# Mutating a minibinder against a bacterial Hpt domain

The target was a bacterial Hpt domain-containing protein.

Target sequence: MENPIASSIQHVNRARLDEIGMGDPAFTAEIIEIMLEDGATRVKNIRAACNSGFFEEAGKLAHSLKGAALNVGASELANLCAVIDETVRKRGLPCPDELVGSIEKEFTIVADELNKIKCELSA

Starting minibinder: MRSRRTRRSIRRFRRLLERAEAMGKPVAIRIVRPFLARALAGDDEDDDEVEERIDFVILLIDRA

Predicted complex (target, then binder):
């Protein structure tokens, strides 16, 4: 049982994030700060839109978050966003509560990884 | 001669750069300039990747 290769959470592809940051640690940290703040706002707004029955709005918000997630290397988050967008906009179906819950959970994981990377870049 | 897809990508990134400049969004400006430069150099990217980059720049422009 052991050990030890320390398990690392890799919901953020660091190579993609470094590419979008152009090898500039300060700029990469700035991108991360934007993603943490704007992403949290969009996830809350997706939840609120789905709870209020504004499914087209939830789809637009998810579509936008998908693009940002892919560019910072968060492919699992992007996939969940794509599923919401497809469900509500292409199929005209209600936004499933369980899927919104999965986005909230995945964003928490992505946010934790992004914060760790930001702390490393700020050294 | 550039393809129709490449000319459309150049036009879309140029408009986003102009919008980012007009709205004073320096992170969006820094992100979109390399995207535009790749399109001007004739680098072919698939439509999905272009759309992902456009969506990202729009998010950076529209953030509070």
């Amino acid at each position: 049982m052991e050990n030890p290769i320390a398990s690392s959470i890799q919901h953020v592809n660091r190579a993609r994030l470094d590419e979008i940051g152009m090898g500039d640690p300060a700029f990469t940290a700035e991108i991360i700060e934007i993603m943490l703040e704007d992403g949290a706002t969009r996830v809350k707004n997706i939840r609120a839109a789905c709870n209020s029955g504004f499914f087209e709005e939830a789809g637009k918000l998810a579509h936008s978050l998908k693009g940002a997630a892919l560019n910072v290397g968060a492919s699992e988050l992007a996939n969940l966003c794509a599923v919401i967008d497809e469900t509500v906009r292409k199929r005209g179906l209600p936004c499933p509560d369980e899927l919104v819950g999965s986005i909230e959970k995945e964003f928490t994981i992505v946010a934790d990884e992004l914060n760790k990377i930001k702390c490393e870049l700020s050294a | 001669m550039r393809s129709r897809r490449t000319r459309r990508s150049i036009r879309r990134f140029r408009r986003l750069l102009e919008r980012a400049e007009a709205m004073g969004k320096p992170v969006a400006i820094r992100i979109v300039r390399p995207f535009l430069a790749r399109a001007l150099a004739g680098d072919d990217e698939d439509d999905d990747e272009v759309e992902e980059r456009i969506d990202f720049v729009i998010l950076l422009i529209d953030r509070a």

All structures and binding effects described here were computed, not measured.

## 1. Val27Thr

Val27Thr was predicted to impair binding severely. In the starting design, Val27 on helix 2 rested against the target's Phe27, Glu30 and Ile34, but the mutant could not be placed reliably. Threonine swaps a methyl for a hydroxyl, which was probably costly to bury in this mostly nonpolar patch.

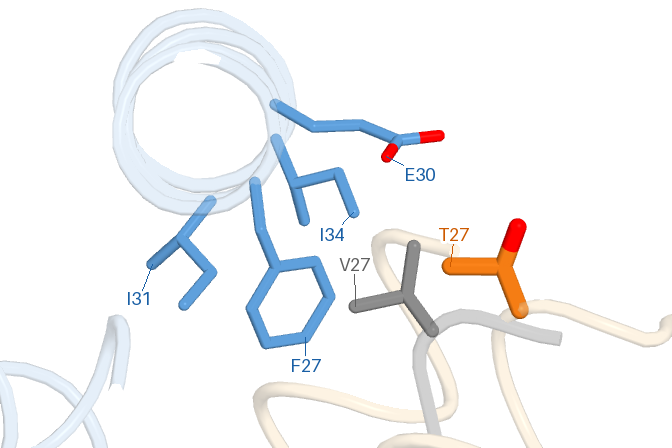
Val27Thr overlaid on the earlier pose, with the old side chain gray, the new one orange, and target Phe27, Glu30, Ile31 and Ile34 blue. These views use one predicted model apiece and draw its polar contacts as dashes; only those that persist from model to model count as bonds in the text.

## 2. Arg63His

Predicted affinity increased with Arg63His, and this mutant became the working design. Arginine, in the binder's C-terminal loop, had leaned on target Ile34. Histidine kept that contact, reached target Glu37 and Asp38, and hydrogen-bonded to the latter. The compact ring seemed to hold a donor where the carboxylate could use it.

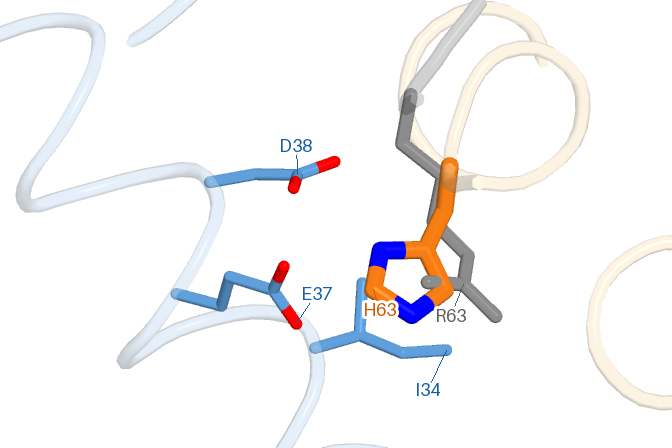
Arg63His beside target Ile34, Glu37 and Asp38.

## 3. Arg53Lys/Leu59Phe

Arg53Lys/Leu59Phe, on helix 3, was computed to be favorable, and both mutations were carried forward. Leu59 had touched target Asp38 and Arg42, while phenylalanine also covered Ile34, Met35 and Ala68. Arg53 had only grazed target Asn71, and lysine found no lasting partner. The ring's broader packing is the likelier explanation, although neither mutation was tested alone.

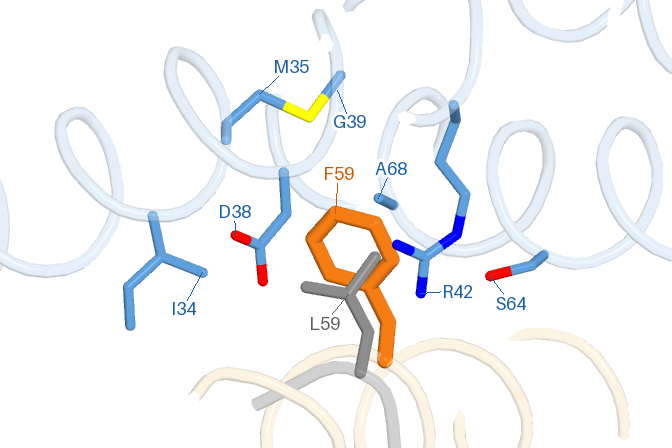
Leu59Phe among target Ile34, Met35, Asp38, Arg42 and Ala68.

## 4. His63Lys

The binder mutation His63Lys sharply decreased predicted affinity. Lysine still lay against target Ile34 and Asp38, but the hydrogen bond to Asp38 disappeared. As with the original arginine, a flexible positive side chain was apparently no substitute for a well-positioned histidine.

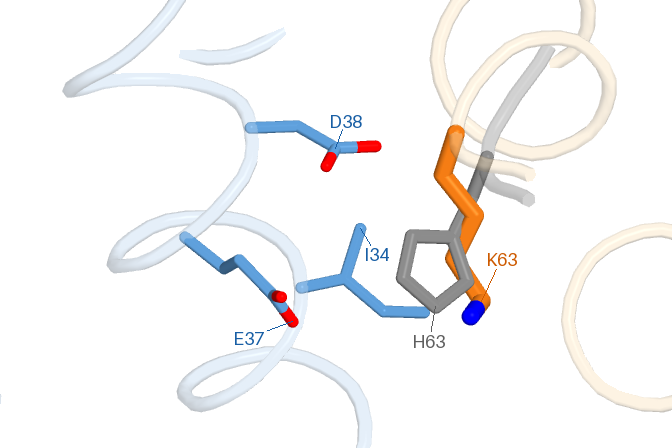
His63Lys near target Ile34, Glu37 and Asp38.

## 5. Phe56Tyr/Phe59Tyr/His63Leu

Phe56Tyr/Phe59Tyr/His63Leu was a much poorer predicted binder. On helix 3, Tyr56 retained phenylalanine's contacts with target Ile20, Ala68 and Asn71. Tyr59 gained a hydrogen bond to target Asp38 but lost Met35, while Leu63 could not make histidine's bond to Asp38.

Elsewhere, binder Pro34 left target Met22, and binder Glu52 lost its backbone hydrogen bond to target Asn71. The added hydroxyls may have shifted the interface, but the mutations' effects cannot be separated.

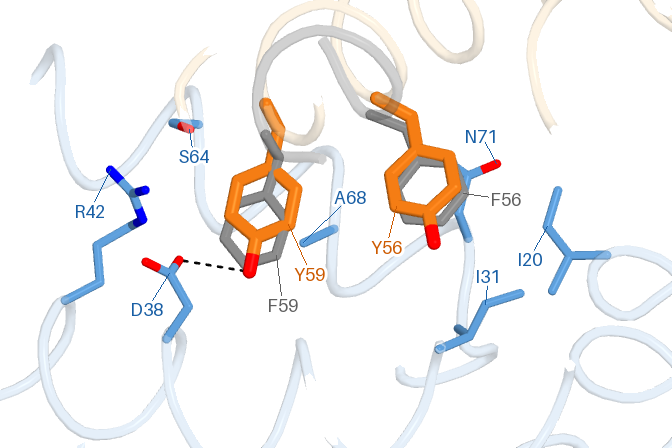
Phe59Tyr and Phe56Tyr with target Ile20, Asp38, Arg42, Ala68 and Asn71.

## 6. Ile31Leu/Phe35Tyr/Phe56Met

Ile31Leu/Phe35Tyr/Phe56Met was predicted to be strongly deleterious. On helix 2, Ile31 had fitted against target Ile20 and Phe27, and Phe35 against Ile20; their replacements only brushed that surface. Met56 kept target Asn71 but lost Ile20 and Ala68, and binder Phe59 slipped off target Arg42. Together, these modest changes seemed to loosen the hydrophobic cluster around Ile20.

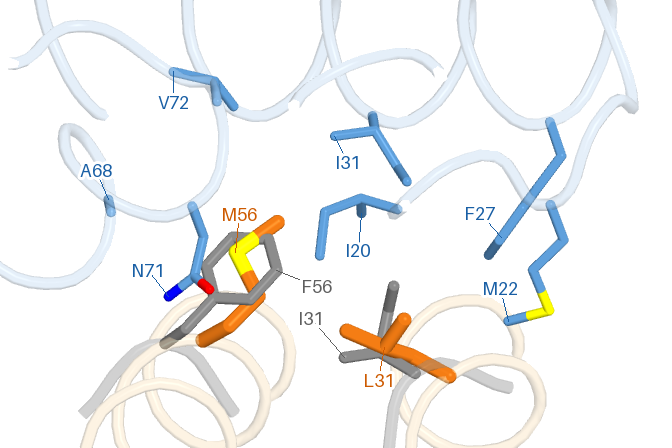
Phe56Met and Ile31Leu with target Ile20, Met22, Phe27, Ala68 and Asn71.

## 7. Phe56Leu

On its own, Phe56Leu was computed to be highly unfavorable. Phenylalanine had spanned target Ile20, Ala68 and Asn71, and with leucine no dependable binding mode emerged. Leucine is also nonpolar, so the ring's size and flat shape probably mattered.

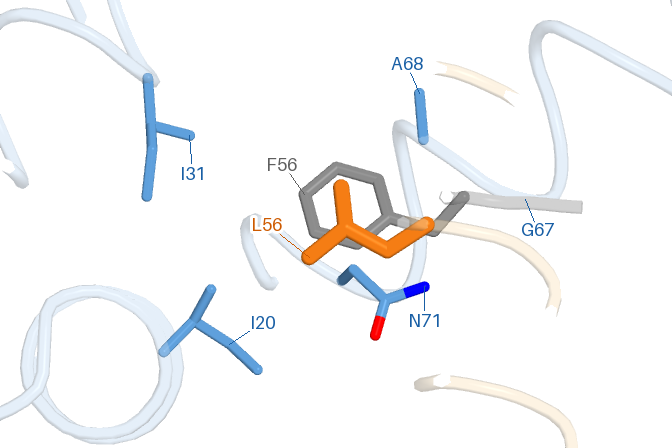
Phe56Leu near target Ile20, Ala68 and Asn71.

## 8. Arg30Gln/Asp55Glu/Phe59His

Predicted affinity decreased steeply with Arg30Gln/Asp55Glu/Phe59His. In the working design, Arg30 formed a salt bridge with target Asp24, Asp55 hydrogen-bonded to the target's own His63, and Phe59 covered the patch around target Met35. The mutant's placement was too uncertain to assign contacts. The lost charge, longer acid and more polar ring could each have contributed.

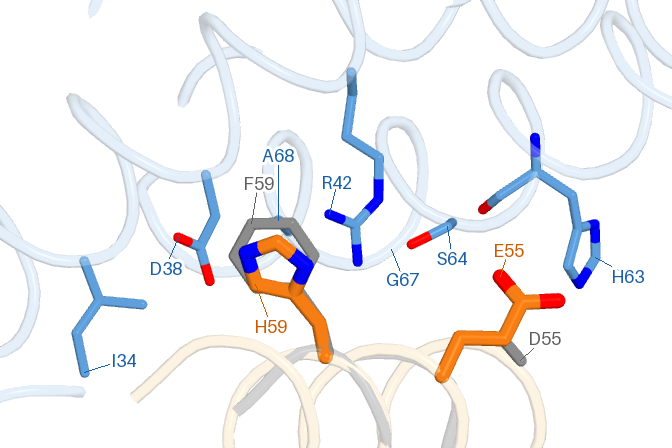
Phe59His and Asp55Glu overlaid on the earlier pose, with target Ile34, Asp38, Arg42, His63 and Ala68.

## 9. Arg30Glu

Arg30Glu was predicted to impair binding. This helix 2 position still touched target Phe27, but its salt bridge to Asp24 was gone, as was binder Pro34's contact with target Met22. Reversing the charge presumably removed an attraction to the target's acidic loop residue.

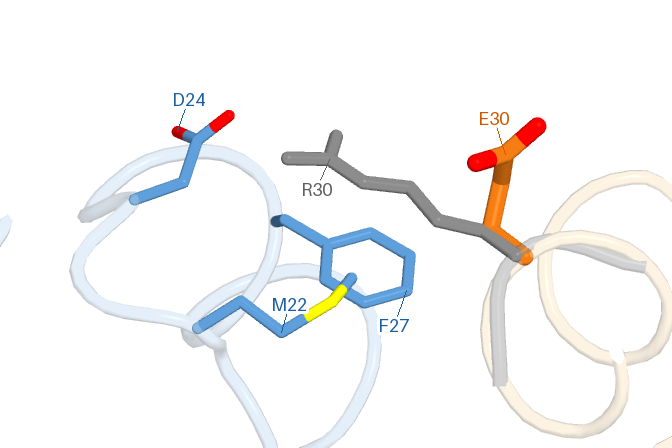
Arg30Glu beside target Met22, Asp24 and Phe27.

## 10. Phe59Asp

Phe59Asp made a far poorer predicted binder. Aspartate formed a salt bridge with target Arg42 and a hydrogen bond with Ser64, but gave up the ring's packing, including that against Ile34, Met35 and Ala68. The new polar bonds apparently could not repay the loss of buried nonpolar surface.

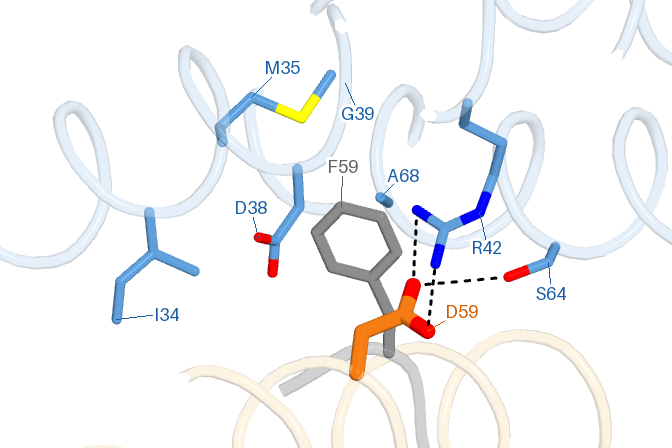
Phe59Asp among target Ile34, Met35, Asp38, Arg42, Ser64 and Ala68.

## 11. Glu52Gln

Glu52Gln was predicted to be neutral and was not kept. Like glutamate, glutamine at this helix 3 position lay against target Leu70 and preserved the backbone hydrogen bond to Asn71. Neither interaction requires a charge, which may explain the tolerance.

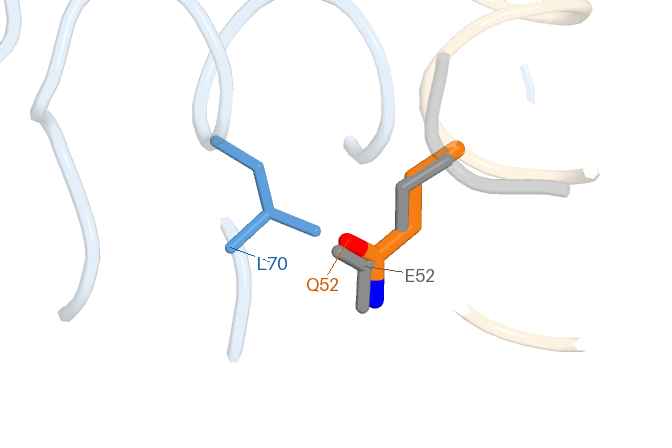
Glu52Gln next to target Leu70.

## 12. Phe56Ile

Phe56Ile caused a large decrease in predicted affinity. With the ring gone from between target Ile20, Ala68 and Asn71, the binder had no convincing docked position. Isoleucine, like leucine, was probably too short and differently shaped to fill that space.

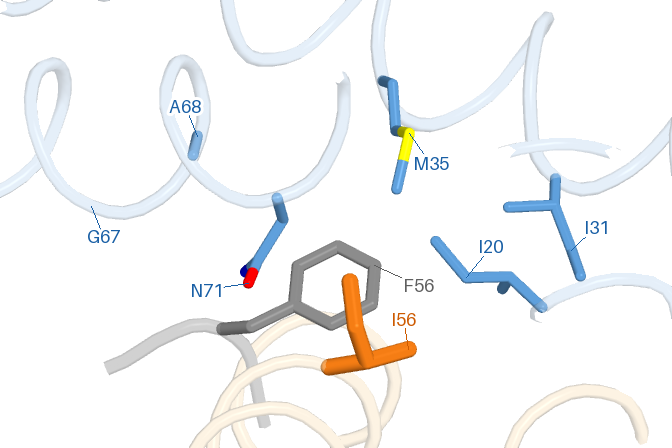
Phe56Ile near target Ile20, Met35, Ala68 and Asn71.

## 13. Glu52Asp/Phe56Asp/Phe59Gln

Glu52Asp/Phe56Asp/Phe59Gln was computed to be very unfavorable. The binder adopted a different pose, and none of the mutated positions, formerly against target residues including Leu70, Ile20 and Met35, held a consistent contact. Replacing both aromatic rings with polar groups likely stripped helix 3 of its hydrophobic anchors.

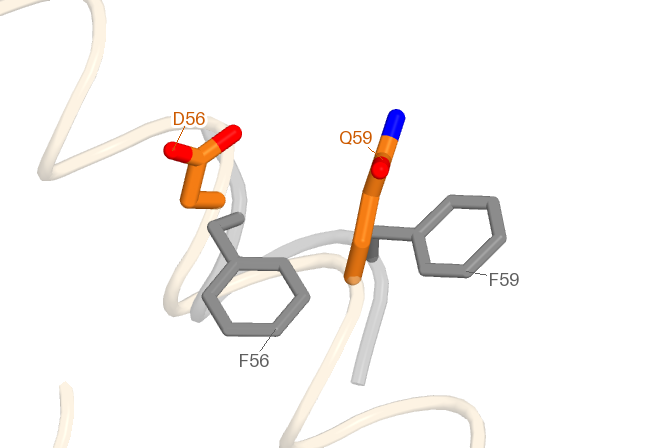
Phe59Gln and Phe56Asp with the old binder overlaid on the new pose, where no target residue is near enough to draw.

## 14. Glu51Lys/Glu52Arg

Glu51Lys/Glu52Arg was predicted to impair binding greatly. Glu51's faint contact with target His63 vanished with lysine. Arg52 preserved the interactions with target Leu70 and Asn71, but brought a positive charge near target Arg16. Repulsion is a plausible cause, though neither reversal was tried separately.

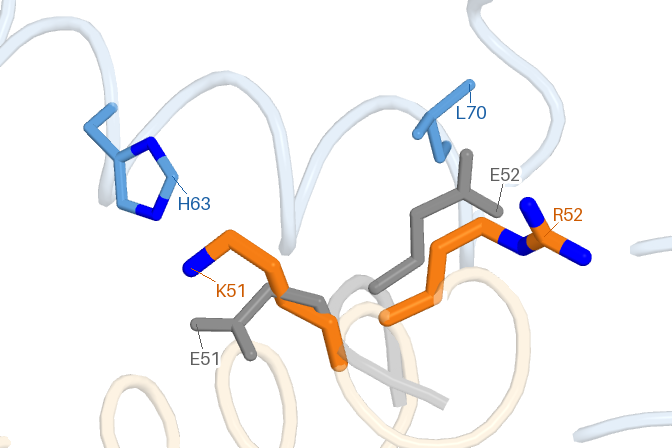
Glu52Arg and Glu51Lys with target His63 and Leu70.

## 15. Pro34Met/Glu52Asp/Ile54Val

Pro34Met/Glu52Asp/Ile54Val was a better predicted binder and became the working design. Where Pro34 had touched target Met22, methionine also reached Ile20, and removing proline may have steadied helix 2. Asp52 kept glutamate's interactions with target Leu70 and Asn71 and added a salt bridge to Lys66. Binder position 54 made no lasting contact before or after.

Binder Arg38 also gained a salt bridge with target Glu19. Both packing and charge pairing may have helped, but no single mutation can take the credit.

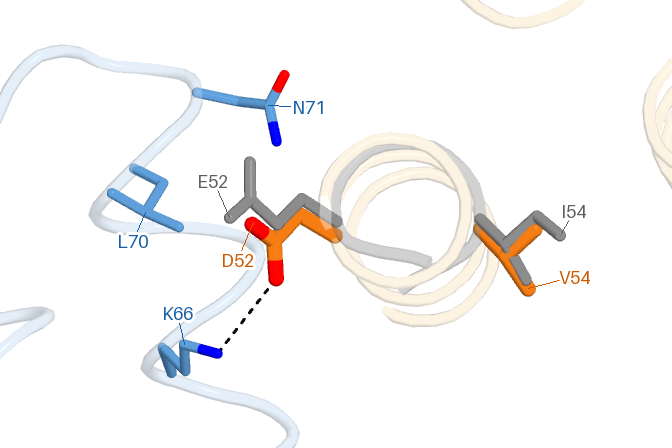
Glu52Asp and Ile54Val with target Lys66, Leu70 and Asn71.

## 16. Phe35Tyr/Phe56Pro/Phe59Leu

Phe35Tyr/Phe56Pro/Phe59Leu was predicted to be severely deleterious. The phenylalanines had covered a target surface that included Ile20, Met35, Ala68 and now Val72, and the mutant gave no trustworthy complex. Besides the loss of aromatic packing, proline may have distorted helix 3.

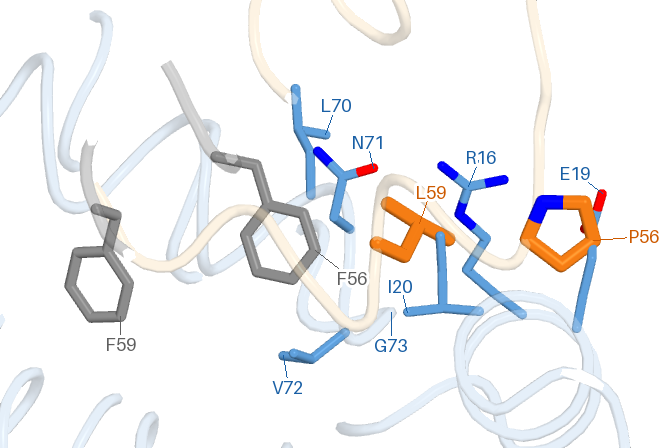
Phe59Leu and Phe56Pro overlaid on the earlier pose, with target Arg16, Ile20, Leu70, Asn71 and Val72.

## 17. Arg30Met/Phe59Arg

With Arg30Met/Phe59Arg, predicted affinity decreased drastically. The modelled arrangement was unreliable, leaving the new contacts unknown. Methionine cannot reproduce Arg30's salt bridge to target Asp24, and Arg59 would put a positive charge where phenylalanine had met target Met35 and Arg42. Either could have hurt.

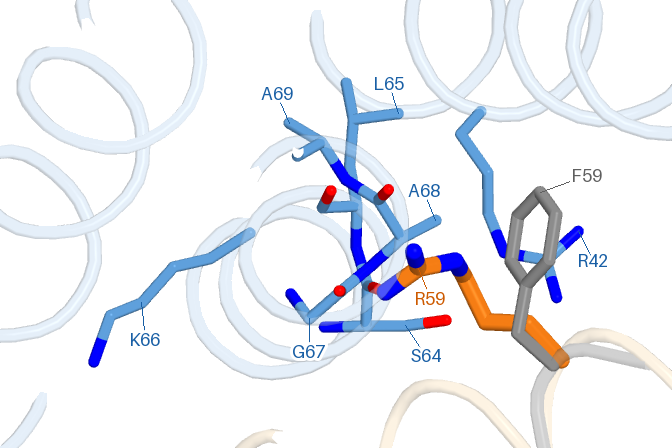
Phe59Arg overlaid on the earlier pose, with target Arg42, Ser64, Lys66 and Ala68.

## The final design and what the target favors

Mutant 15 was the best overall, a far better predicted binder than the start, with a confidently modelled interface. It carried Pro34Met/Glu52Asp/Arg53Lys/Ile54Val/Leu59Phe/Arg63His.

Final sequence: MRSRRTRRSIRRFRRLLERAEAMGKPVAIRIVRMFLARALAGDDEDDDEVEDKVDFVIFLIDHA

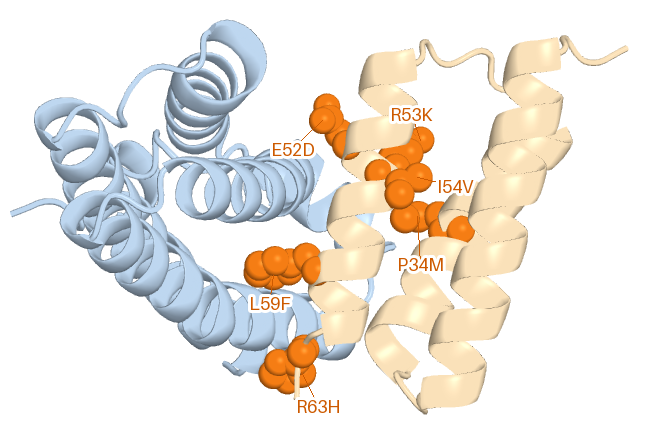
The final complex, with the target pale blue, the binder pale orange and side chains that differ from the start as orange spheres.

The predictions favored a hydrophobic center built on binder Phe56, against target Ile20, Ala68, Asn71 and Val72, and binder Phe59, against target Ile34, Met35, Asp38, Arg42 and Ala68. The binder's nonpolar Val27, Ile31, Met34, Phe35 and Leu60 extended that surface across target Ile20, Met22, Phe27 and Ile34.

Around this center, they favored matched polar partners: Arg30 for target Asp24, and histidine at binder position 63 for target Asp38. The best design also paired its Asp52, Asp55 and Arg38 with target Lys66, His63 and Glu19, respectively, although these contributions were not isolated.

In the binder, the predictions argued against a hydroxyl at 27, an acid at 30, smaller aliphatic residues at 56, aspartate at 59 and lysine at 63. Combined mutants also cautioned against other polar residues at 56 and 59, and against positive charges at 51 and 52.